The target is a Rhodococcus protein annotated as "polyketide cyclase / dehydrase and lipid transport", or possibly one domain of it. The site is mostly helical, with a strand and some loop residues alongside, and the binder is a nanobody.

Target sequence: MLNETWPDQYHRMQRSLTRLRNGVHAEAPEARDALYHFWQDAWHLRDWIIAPPSPKHLDQDTLQLFKQSVALGACRDIANGVKHLHLNRGKSWTASGDYAEVTGQSVVVNMPRIEAVVNWSTGEMLLNESAGDSSIRYSWTVRVNGEHVDAVELAGQAVADWDLWLAARDMH

Starting nanobody: QVQLQESGGGLVQAGGSLRLSCAASGSISTHARMGWYRQAPGKQREFVAISLGEDPVYAGSVKGRFTISRDNAKNTVYLQMNSLEPEDTAVYYCNVNRLVRNYWGQGTQVTVSA

Co-folded model of the target and the binder:
């Protein structure tokens, strides 16, 4: 019988955070998967902690943690599908959450500025490559409490809040 | 932008008490995480007490001796430190975490003599 407990889910969450932080993701589906896996892992850790035979007070204690931590509240909202992750070039979406105002997510694709220099005497067009190098970087913005924050930084904060809550209770 | 000013540090004998204050200038949300960290010489900065909303969280080494409290009307967080021990000697830093933005005070020295 495979026997996993909440520390196994905790370590799964940590691995998901590491994947988010370490990767330049080559393809949008892989980048999106890493983000979705993290939100789910951080939210599901509560289910593992409150699973019987845990003390019953942990149901309410973890609920309070999620209501009071903006980062964990965002994890819950995103994992429950209250807001759809929307990959968009610079756009963000507005929506409401329970105790964190999770308004939406976006993916920012940083496009280099390509300047065209036109020689008006000859009509020739030259591209000014020194205006910036081409890069495609997947990043996500979460709007929480009326602010836009980087999703990977918010993920790090969510894990930090779990860590503080667990440490205060001597849970490991 | 948030600026933090700590006060209340100083020298105290073992068994004594101090109350630290941290006033925040600027607007902070009532949901912002406010707390106290400390760094003893040659050690890493460690968390002491965090007001995570209305539920305080304490490091095990200070639980029962230290009490964090928050006055939202004054944008101020307090750390009441009782039964001080020489091992509590450190620079105490106020922290406000607003989402992913961390604001730190300059620190206040607490020295506990034997």
């Amino acid at each position: 019988m495979l026997n996993e407990t909440w520390p196994d889910q905790y370590h799964r969450m940590q691995r998901s955070l590491t994947r988010l932080r370490n990767g330049v993701h080559a393809e949008a589906p892989e980048a999106r998967d890493a983000l979705y896996h993290f939100w789910q892992d951080a939210w599901h850790l509560r289910d593992w902690i409150i699973a019987p035979p845990s003390p019953k007070h942990l149901d309410q204690d973890t609920l309070q943690l999620f209501k009071q931590s903006v980062a964990l509240g965002a994890c819950r909202d995103i994992a429950n599908g209250v807001k759809h992750l929307h990959l968009n070039r610079g756009k963000s979406w507005t929506a409401s959450g329970d105790y964190a105002e999770v308004t939406g997510q976006s993916v920012v694709v940083n496009m280099p500025r390509i300047e065209a220099v036109v020689n008006w005497s000859t009509g020739e067009m030259l591209l000014n490559e020194s205006a910036g190098d081409s890069s495609i970087r997947y990043s996500w913005t979460v709007r929480v409490n009326g602010e836009h924050v980087d999703a990977v930084e918010l993920a790090g904060q969510a894990v930090a809040d779990w860590d503080l809550w667990l440490a205060a209770r001597d849970m490991h | 932008q948030v600026q933090l000013q700590e006060s209340g540090g100083g020298l105290v004998q073992a068994g004594g008490s101090l109350r630290l204050s941290c006033a925040a200038s600027g607007s902070i949300s009532t949901h912002a995480r406010m707390g106290w960290y400390r760094q003893a010489p040659g050690k890493q900065r460690e968390f002491v007490a965090i007001s995570l909303g209305e539920d305080p969280v304490y490091a095990g080494s200070v639980k029962g001796r230290f009490t964090i409290s928050r006055d939202n009307a004054k944008n101020t967080v307090y750390l009441q430190m009782n039964s001080l021990e020489p091992e509590d000697t450190a620079v105490y830093y106020c922290n406000v975490n607003r989402l992913v933005r961390n604001y730190w005070g300059q620190g206040t020295q607490v020295t506990v003599s034997a």

Both chains are numbered sequentially, so no antibody numbering scheme applies. All structures and binding outcomes here come from computation, and none has been measured. Each variant is compared with the parent, meaning the best design so far.

At the start, the nanobody's Phe47, Ile50 and Val57 rest against the target's Leu164 and Ala168, and its Arg33 pairs with the target's Asp161. In CDR3, Asn97 and Arg98 make polar contacts with the target's Gln157 and Glu147, while Leu99 and Val100 lie around its Val149. Mutations are always in the nanobody.

The first variant has methionine in place of Glu54 and isoleucine in place of Asn97, and it ranks about level with the parent. In CDR2, methionine leans on the target's Gln68, which glutamate only grazed. In CDR3, isoleucine cannot keep the hydrogen bond to the target's Gln157. A gain and a loss may be cancelling, and the parent stays.

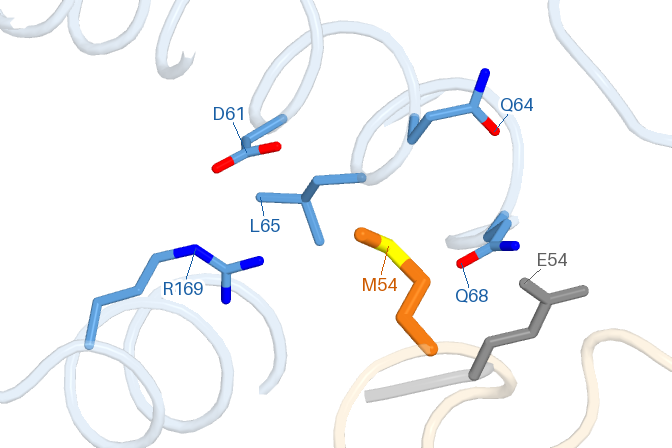
Methionine in place of Glu54 near the target's Gln64, Leu65 and Gln68, with the old binder laid onto the new pose, the old side chain gray, the new one orange and target residues blue. In every panel, a dashed line is a polar contact in that particular model; a bond that most other predictions lack is treated as absent in the text.

With serine in place of Gly53 and glycine in place of Leu99, predicted affinity falls sharply. Gly53 only brushed the target's Gln68, whereas Leu99 lay against its Val70, Glu147 and Val149. Removing that hydrophobic side chain is the likelier cause, but the variant has no reliable pose in which to check.

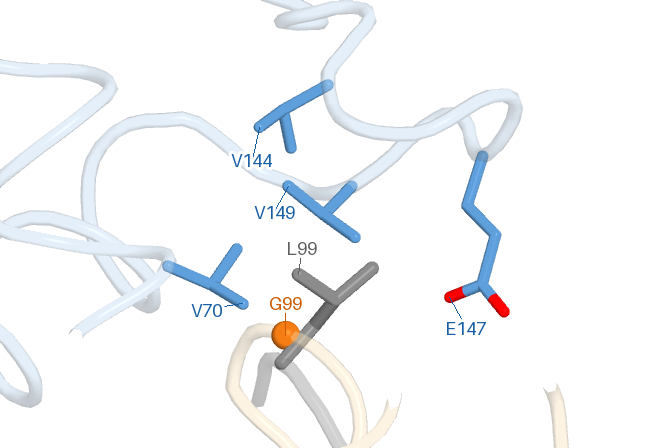
Glycine in place of Leu99, with the target's Val70, Val144, Glu147 and Val149.

Methionine in place of Arg98, together with proline in place of Leu99, makes a far poorer predicted binder. Methionine has no charge to continue the salt bridge with the target's Glu147, and proline constrains the CDR3 backbone while offering less reach than leucine. The complex cannot be modelled with confidence, and either mutation could be responsible.

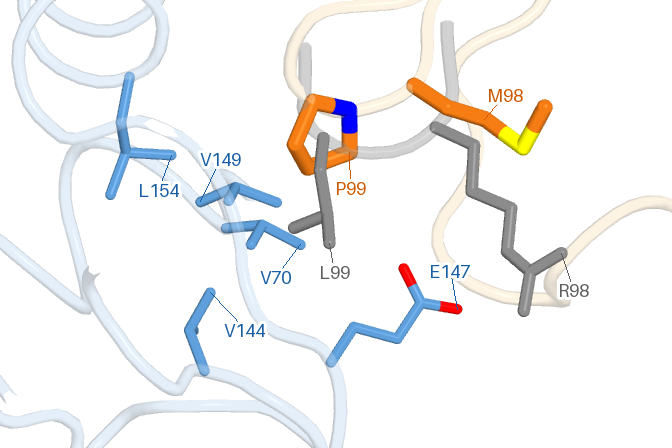
Proline in place of Leu99 and methionine in place of Arg98, near the target's Val70, Glu147 and Val149.

Serine in place of Arg33, alone, sends computed binding down. This CDR1 arginine formed a salt bridge with the target's Asp161 and rested on Leu164, and serine is neutral and much shorter. No dependable pose emerges, suggesting that this parent relies on the arginine to position itself.

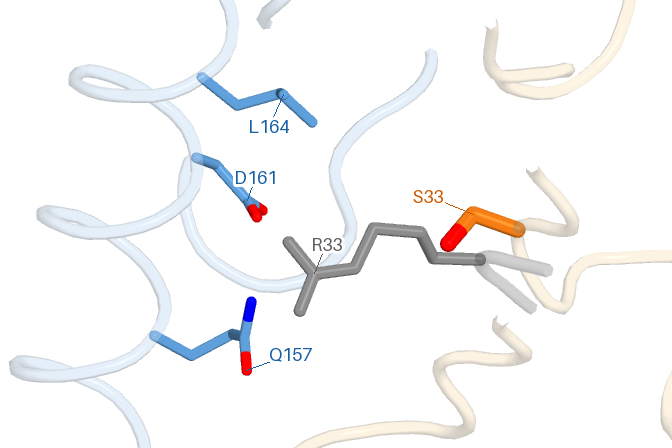
Serine in place of Arg33, with the target's Gln157, Asp161 and Leu164.

Next come proline in place of Leu52 and alanine in place of Leu99, which leave predicted affinity about unchanged. The nanobody sits differently, though. Position 52 exchanges faint contact with the target's Leu65 and Gln68 for faint contact with Ala95, and alanine meets the target's Val144 and Val149. A small side chain at 99 thus seems tolerable in another pose, but the parent is kept.

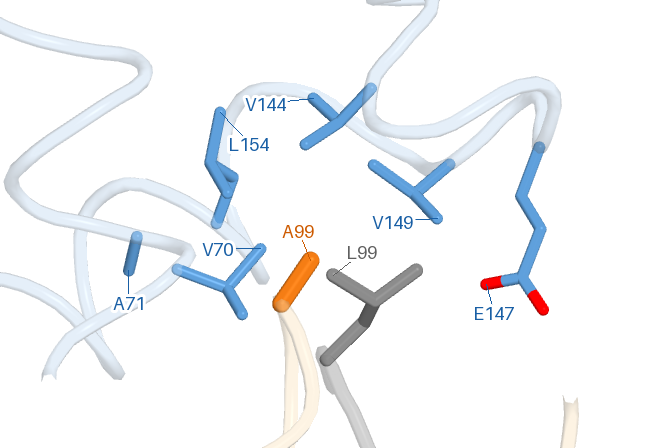
Alanine in place of Leu99, with the target's Val70, Val144, Glu147 and Val149.

A variant with alanine in place of Arg33 and histidine in place of Asp55 ranks far lower. Alanine cannot pair with the target's Asp161, and histidine replaces a CDR2 residue that lightly touched the target's Gln64 and Gln68. The pose is uncertain. Losing the arginine probably contributes, as with serine, but histidine's share is unknown.

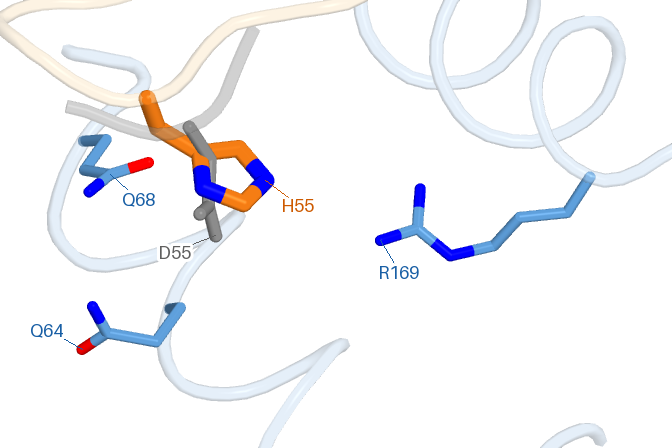
Histidine in place of Asp55 near the target's Gln64, Gln68 and Arg169, with the variant laid onto the earlier design's pose.

With asparagine in place of Ala32 and phenylalanine in place of Leu52, predicted affinity rises. Position 32 has no consistent target contact before or after. Leu52 merely skimmed the target's Leu65 and Gln68, while phenylalanine settles against Leu65 and Asp161. The broad ring plausibly fills this space better, though its effect is not isolated. Both mutations enter the new parent.

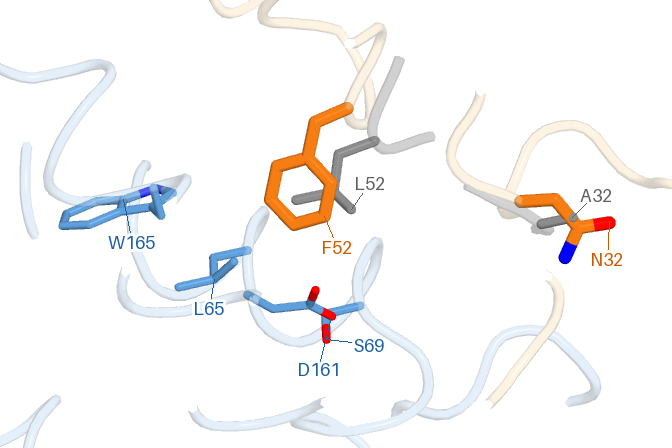
Phenylalanine in place of Leu52 and asparagine in place of Ala32, with the target's Leu65, Asp161 and Trp165.

Proline in place of Asp55 plus serine in place of Arg98 gives a poorer predicted binder. In the current parent, these residues form salt bridges with the target's Arg169 and Glu147, respectively. Proline instead rests on the target's Ala168, and serine hardly reaches Gln157. The nanobody's Glu54 gains a backbone hydrogen bond to Arg169, but that apparently cannot offset the lost charge pairs and the rearranged CDR3 packing.

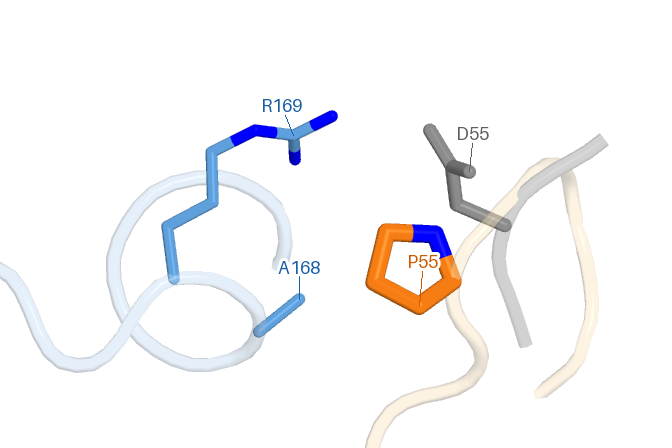
Proline in place of Asp55, with the target's Ala168 and Arg169.

Computed binding goes down with asparagine in place of His31 and isoleucine in place of Phe52. Histidine's contact with the target's Ala95 disappears, and isoleucine lies against the target's Gln68 instead of Leu65 and Asp161. A side chain that branches near the backbone may be unable to span the space the ring covered, although either loss could matter.

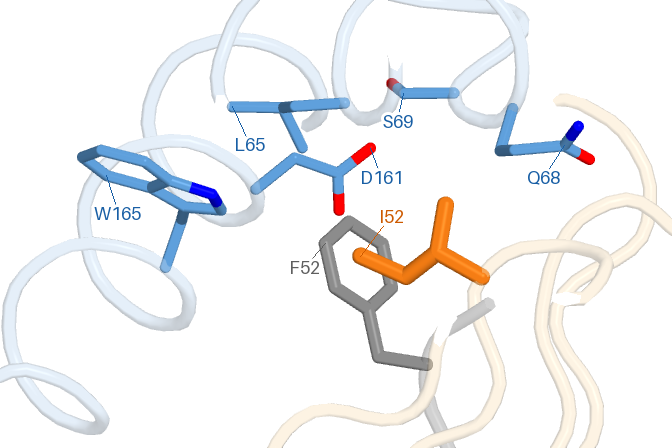
Isoleucine in place of Phe52, with the target's Leu65, Gln68, Asp161 and Trp165.

Aspartate in place of Gly53 and glycine in place of Asp55 together rank lower. This shifts a negative charge along CDR2, removing the side chain that paired with the target's Arg169 and adding one where glycine just grazed Gln68. With no trustworthy pose, the lost salt bridge cannot be separated from a possible change in loop shape.

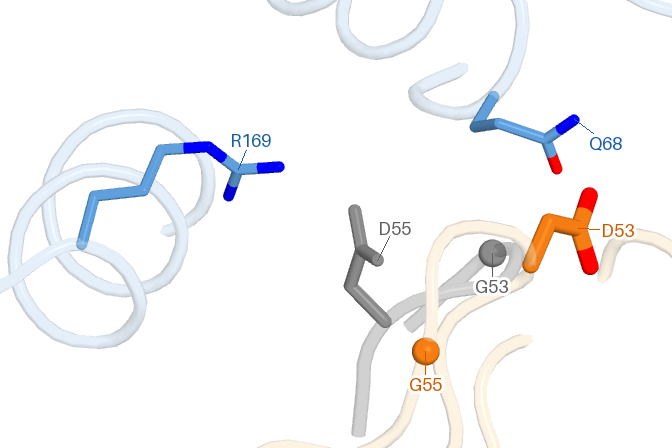
Glycine in place of Asp55 and aspartate in place of Gly53 near the target's Gln68 and Arg169, with the variant laid onto the earlier design's pose.

Tyrosine in place of Arg33 and tyrosine in place of Val57 produce no real change in predicted affinity. Tyr33 lies against the target's Asp161 without the salt bridge, while Tyr57 keeps valine's contact with Ala168 and adds Trp165. The nanobody's Phe52 loses Asp161, and its Leu99 loses Val144. The added aromatic surface may roughly repay these losses, and neither mutation is kept.

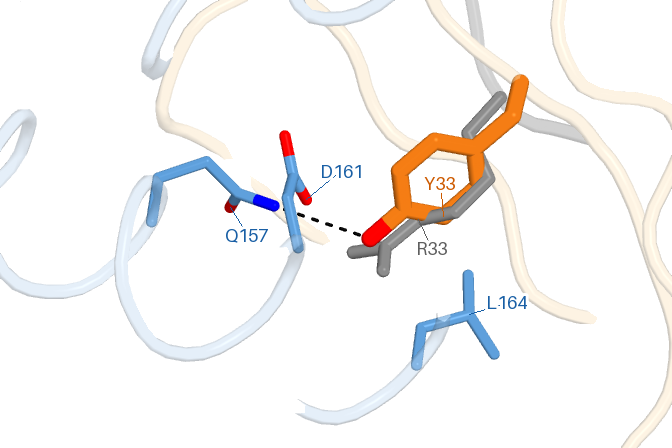
Tyrosine in place of Arg33, with the target's Gln157, Asp161 and Leu164.

The variant carrying phenylalanine in place of His31 and leucine in place of Phe52 also ranks about the same. Position 31 lets go of the target's Ala95, and leucine retains Asp161 but not Leu65. The nanobody's Asn32 now meets the target's Val70, perhaps compensating. The parent stands, but the ring at 52 appears replaceable in some settings.

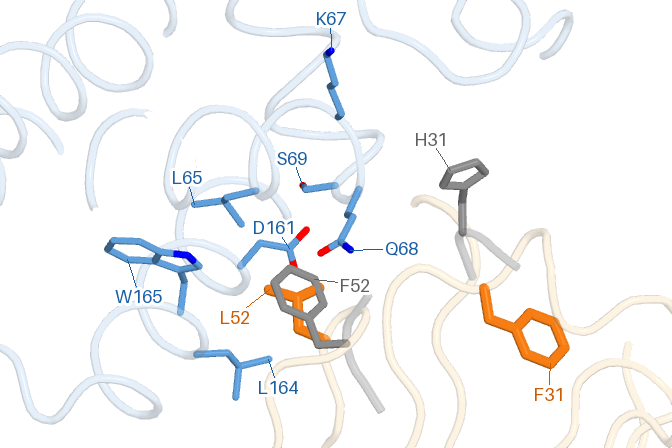
Leucine in place of Phe52 and phenylalanine in place of His31, with the target's Leu65, Asp161 and Trp165.

With tyrosine in place of Arg98 and glycine in place of Arg101, predicted affinity falls. Tyrosine only brushes the target's Asn145 and Glu147, where arginine had a salt bridge to Glu147. Position 101 has no lasting contact in either form. The lost charge pair is the simplest explanation, though glycine could also loosen CDR3.

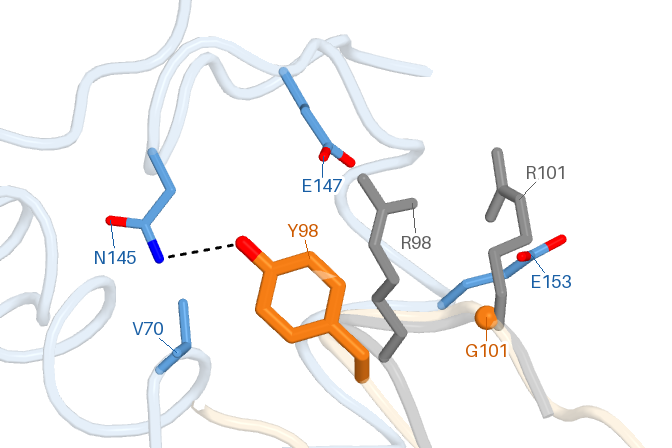
Tyrosine in place of Arg98 and glycine in place of Arg101, with the target's Asn145, Glu147 and Glu153.

Tyrosine in place of Ile50, combined with tyrosine in place of Val57, makes a better predicted binder. Tyr50 stays on the target's Leu164. Tyr57 keeps Ala168, adds Arg169 and hydrogen-bonds to Gln68. The pose shifts, bringing the framework's Phe47 onto the target's Leu164 and Ala168, and Phe52 onto Gln68. Broader helix coverage seems to outweigh the loss of Asp55's salt bridge and some Leu99 packing. This pair becomes the parent.

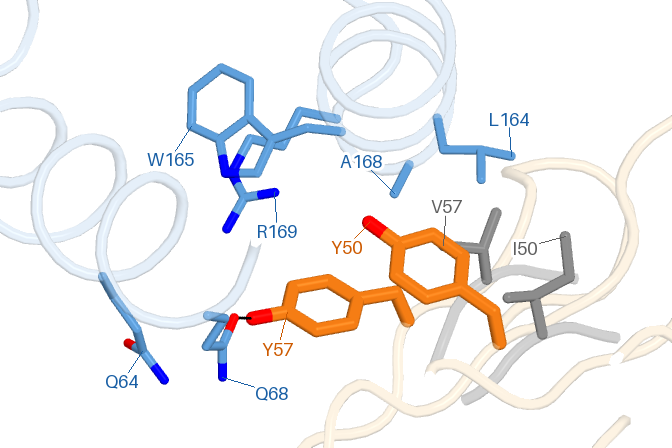
Tyrosines in place of Val57 and Ile50, with the target's Gln68, Leu164, Ala168 and Arg169.

Computed binding drops steeply with glycine in place of Leu99 and threonine in place of Asn102. Leucine covered the target's Val70 and Glu147, and asparagine hydrogen-bonded to its Gln157. No credible pose remains. Both variants with glycine at 99 fare very badly, which points toward that position, although each carries another mutation.

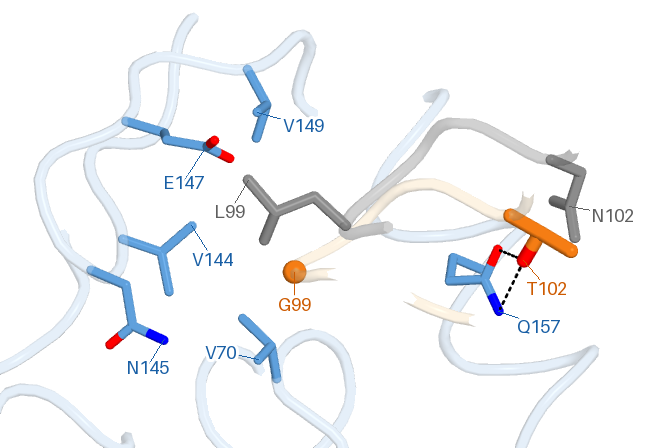
Glycine in place of Leu99 and threonine in place of Asn102, with the target's Val70, Glu147 and Gln157.

Isoleucine in place of Tyr57, by itself, ranks lower. It keeps the target's Ala168 but gives up Arg169 and, lacking a hydroxyl, the hydrogen bond to Gln68. The nanobody's Phe47, Asp55 and Val100 also lose contacts. In this parent, tyrosine appears to help seat the wider interface.

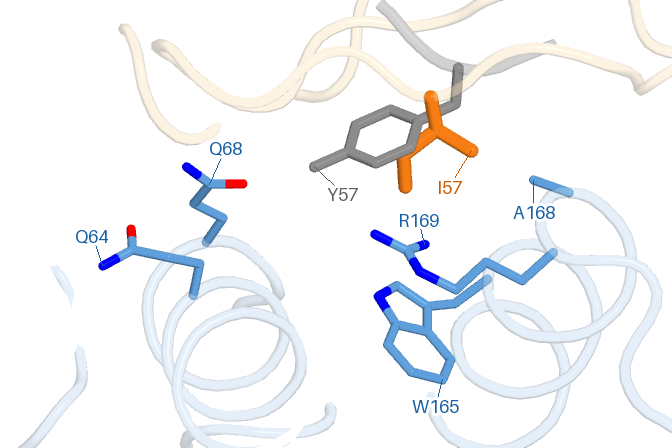
Isoleucine in place of Tyr57, with the target's Gln68, Ala168 and Arg169.

Isoleucine in place of Leu99, also a single mutation, raises predicted affinity. Both residues lie against the target's Val70 and Glu147, so the contacts do not explain the gain. Isoleucine's branching might fit more snugly or steady the loop. It is carried forward.

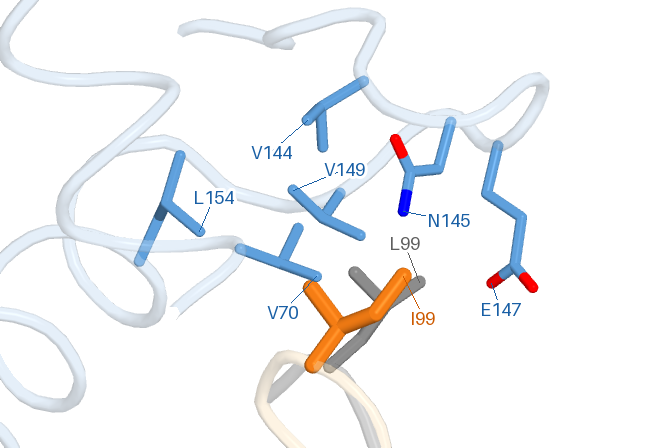
Isoleucine in place of Leu99, with the target's Val70, Val144, Glu147 and Val149.

With serine in place of Arg33 and isoleucine in place of Tyr57, computed binding goes up. Serine abandons the target's Asp161 and Leu164. Isoleucine trades the hydrogen bond to Gln68 for packing on Leu164 and Ala168. The nanobody's Asp55 loses its hydrogen bonds, but Phe52 gains the target's Leu65, Asp161 and Trp165. Each mutation ranked lower alone in an earlier parent, so context matters. Perhaps trimming both bulky residues lets Phe52 settle closer. Both are kept.

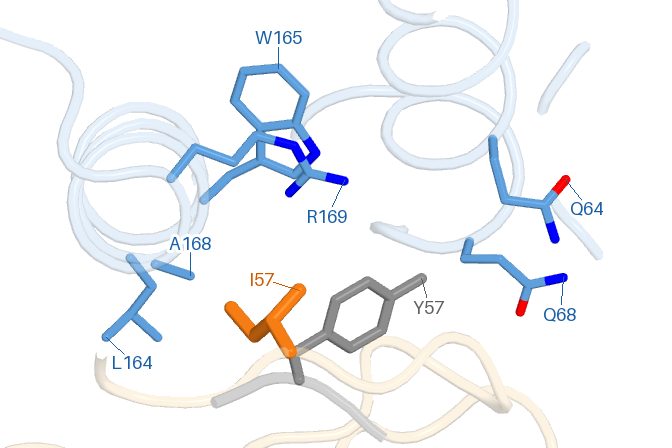
Isoleucine in place of Tyr57, with the target's Gln68, Leu164, Trp165 and Ala168.

That variant is the best overall, ranking far above the start with a confidently modelled interface. It carries Asn32, Ser33, Tyr50, Phe52, Ile57 and Ile99.

Final nanobody: QVQLQESGGGLVQAGGSLRLSCAASGSISTHNSMGWYRQAPGKQREFVAYSFGEDPIYAGSVKGRFTISRDNAKNTVYLQMNSLEPEDTAVYYCNVNRIVRNYWGQGTQVTVSA

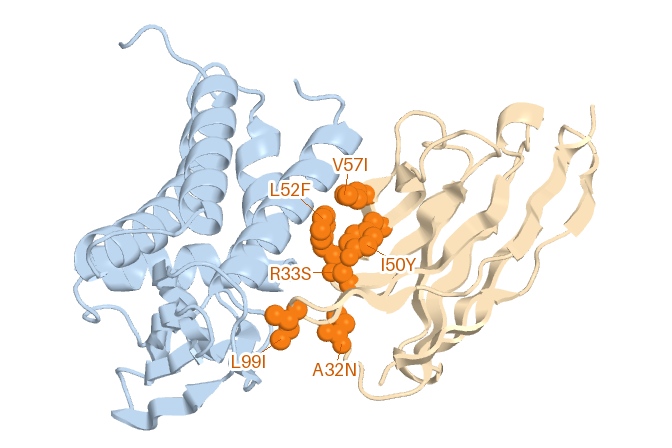
The whole final complex, with the target pale blue, the nanobody pale orange and side chains that differ from the start as orange spheres.

The predictions favor a binder that covers both the helices and the neighboring strand with hydrophobic side chains. On the helices, that means phenylalanine at 52 against the target's Leu65, Gln68, Asp161 and Trp165, with the nanobody's Phe47, Tyr50 and Ile57 around the target's Leu164 and Ala168. Toward the strand, they favor isoleucine at 99 against the target's Val70, Val144, Glu147 and Val149, with the nanobody's Val100 beside it.

The favored design also keeps arginine at 98 for the target's Glu147, and asparagines at 97 and 102 for its Gln157, though none of these is tested alone. The predictions argue against glycine or proline at 99, an uncharged residue at 98, and acidic or polar replacements for Gly53, all judged from paired mutations. Positions 33 and 57 are best chosen together: serine and isoleucine are favored as a pair in the final setting, while shrinking either one alone lowered predicted affinity in the parents where it was tried.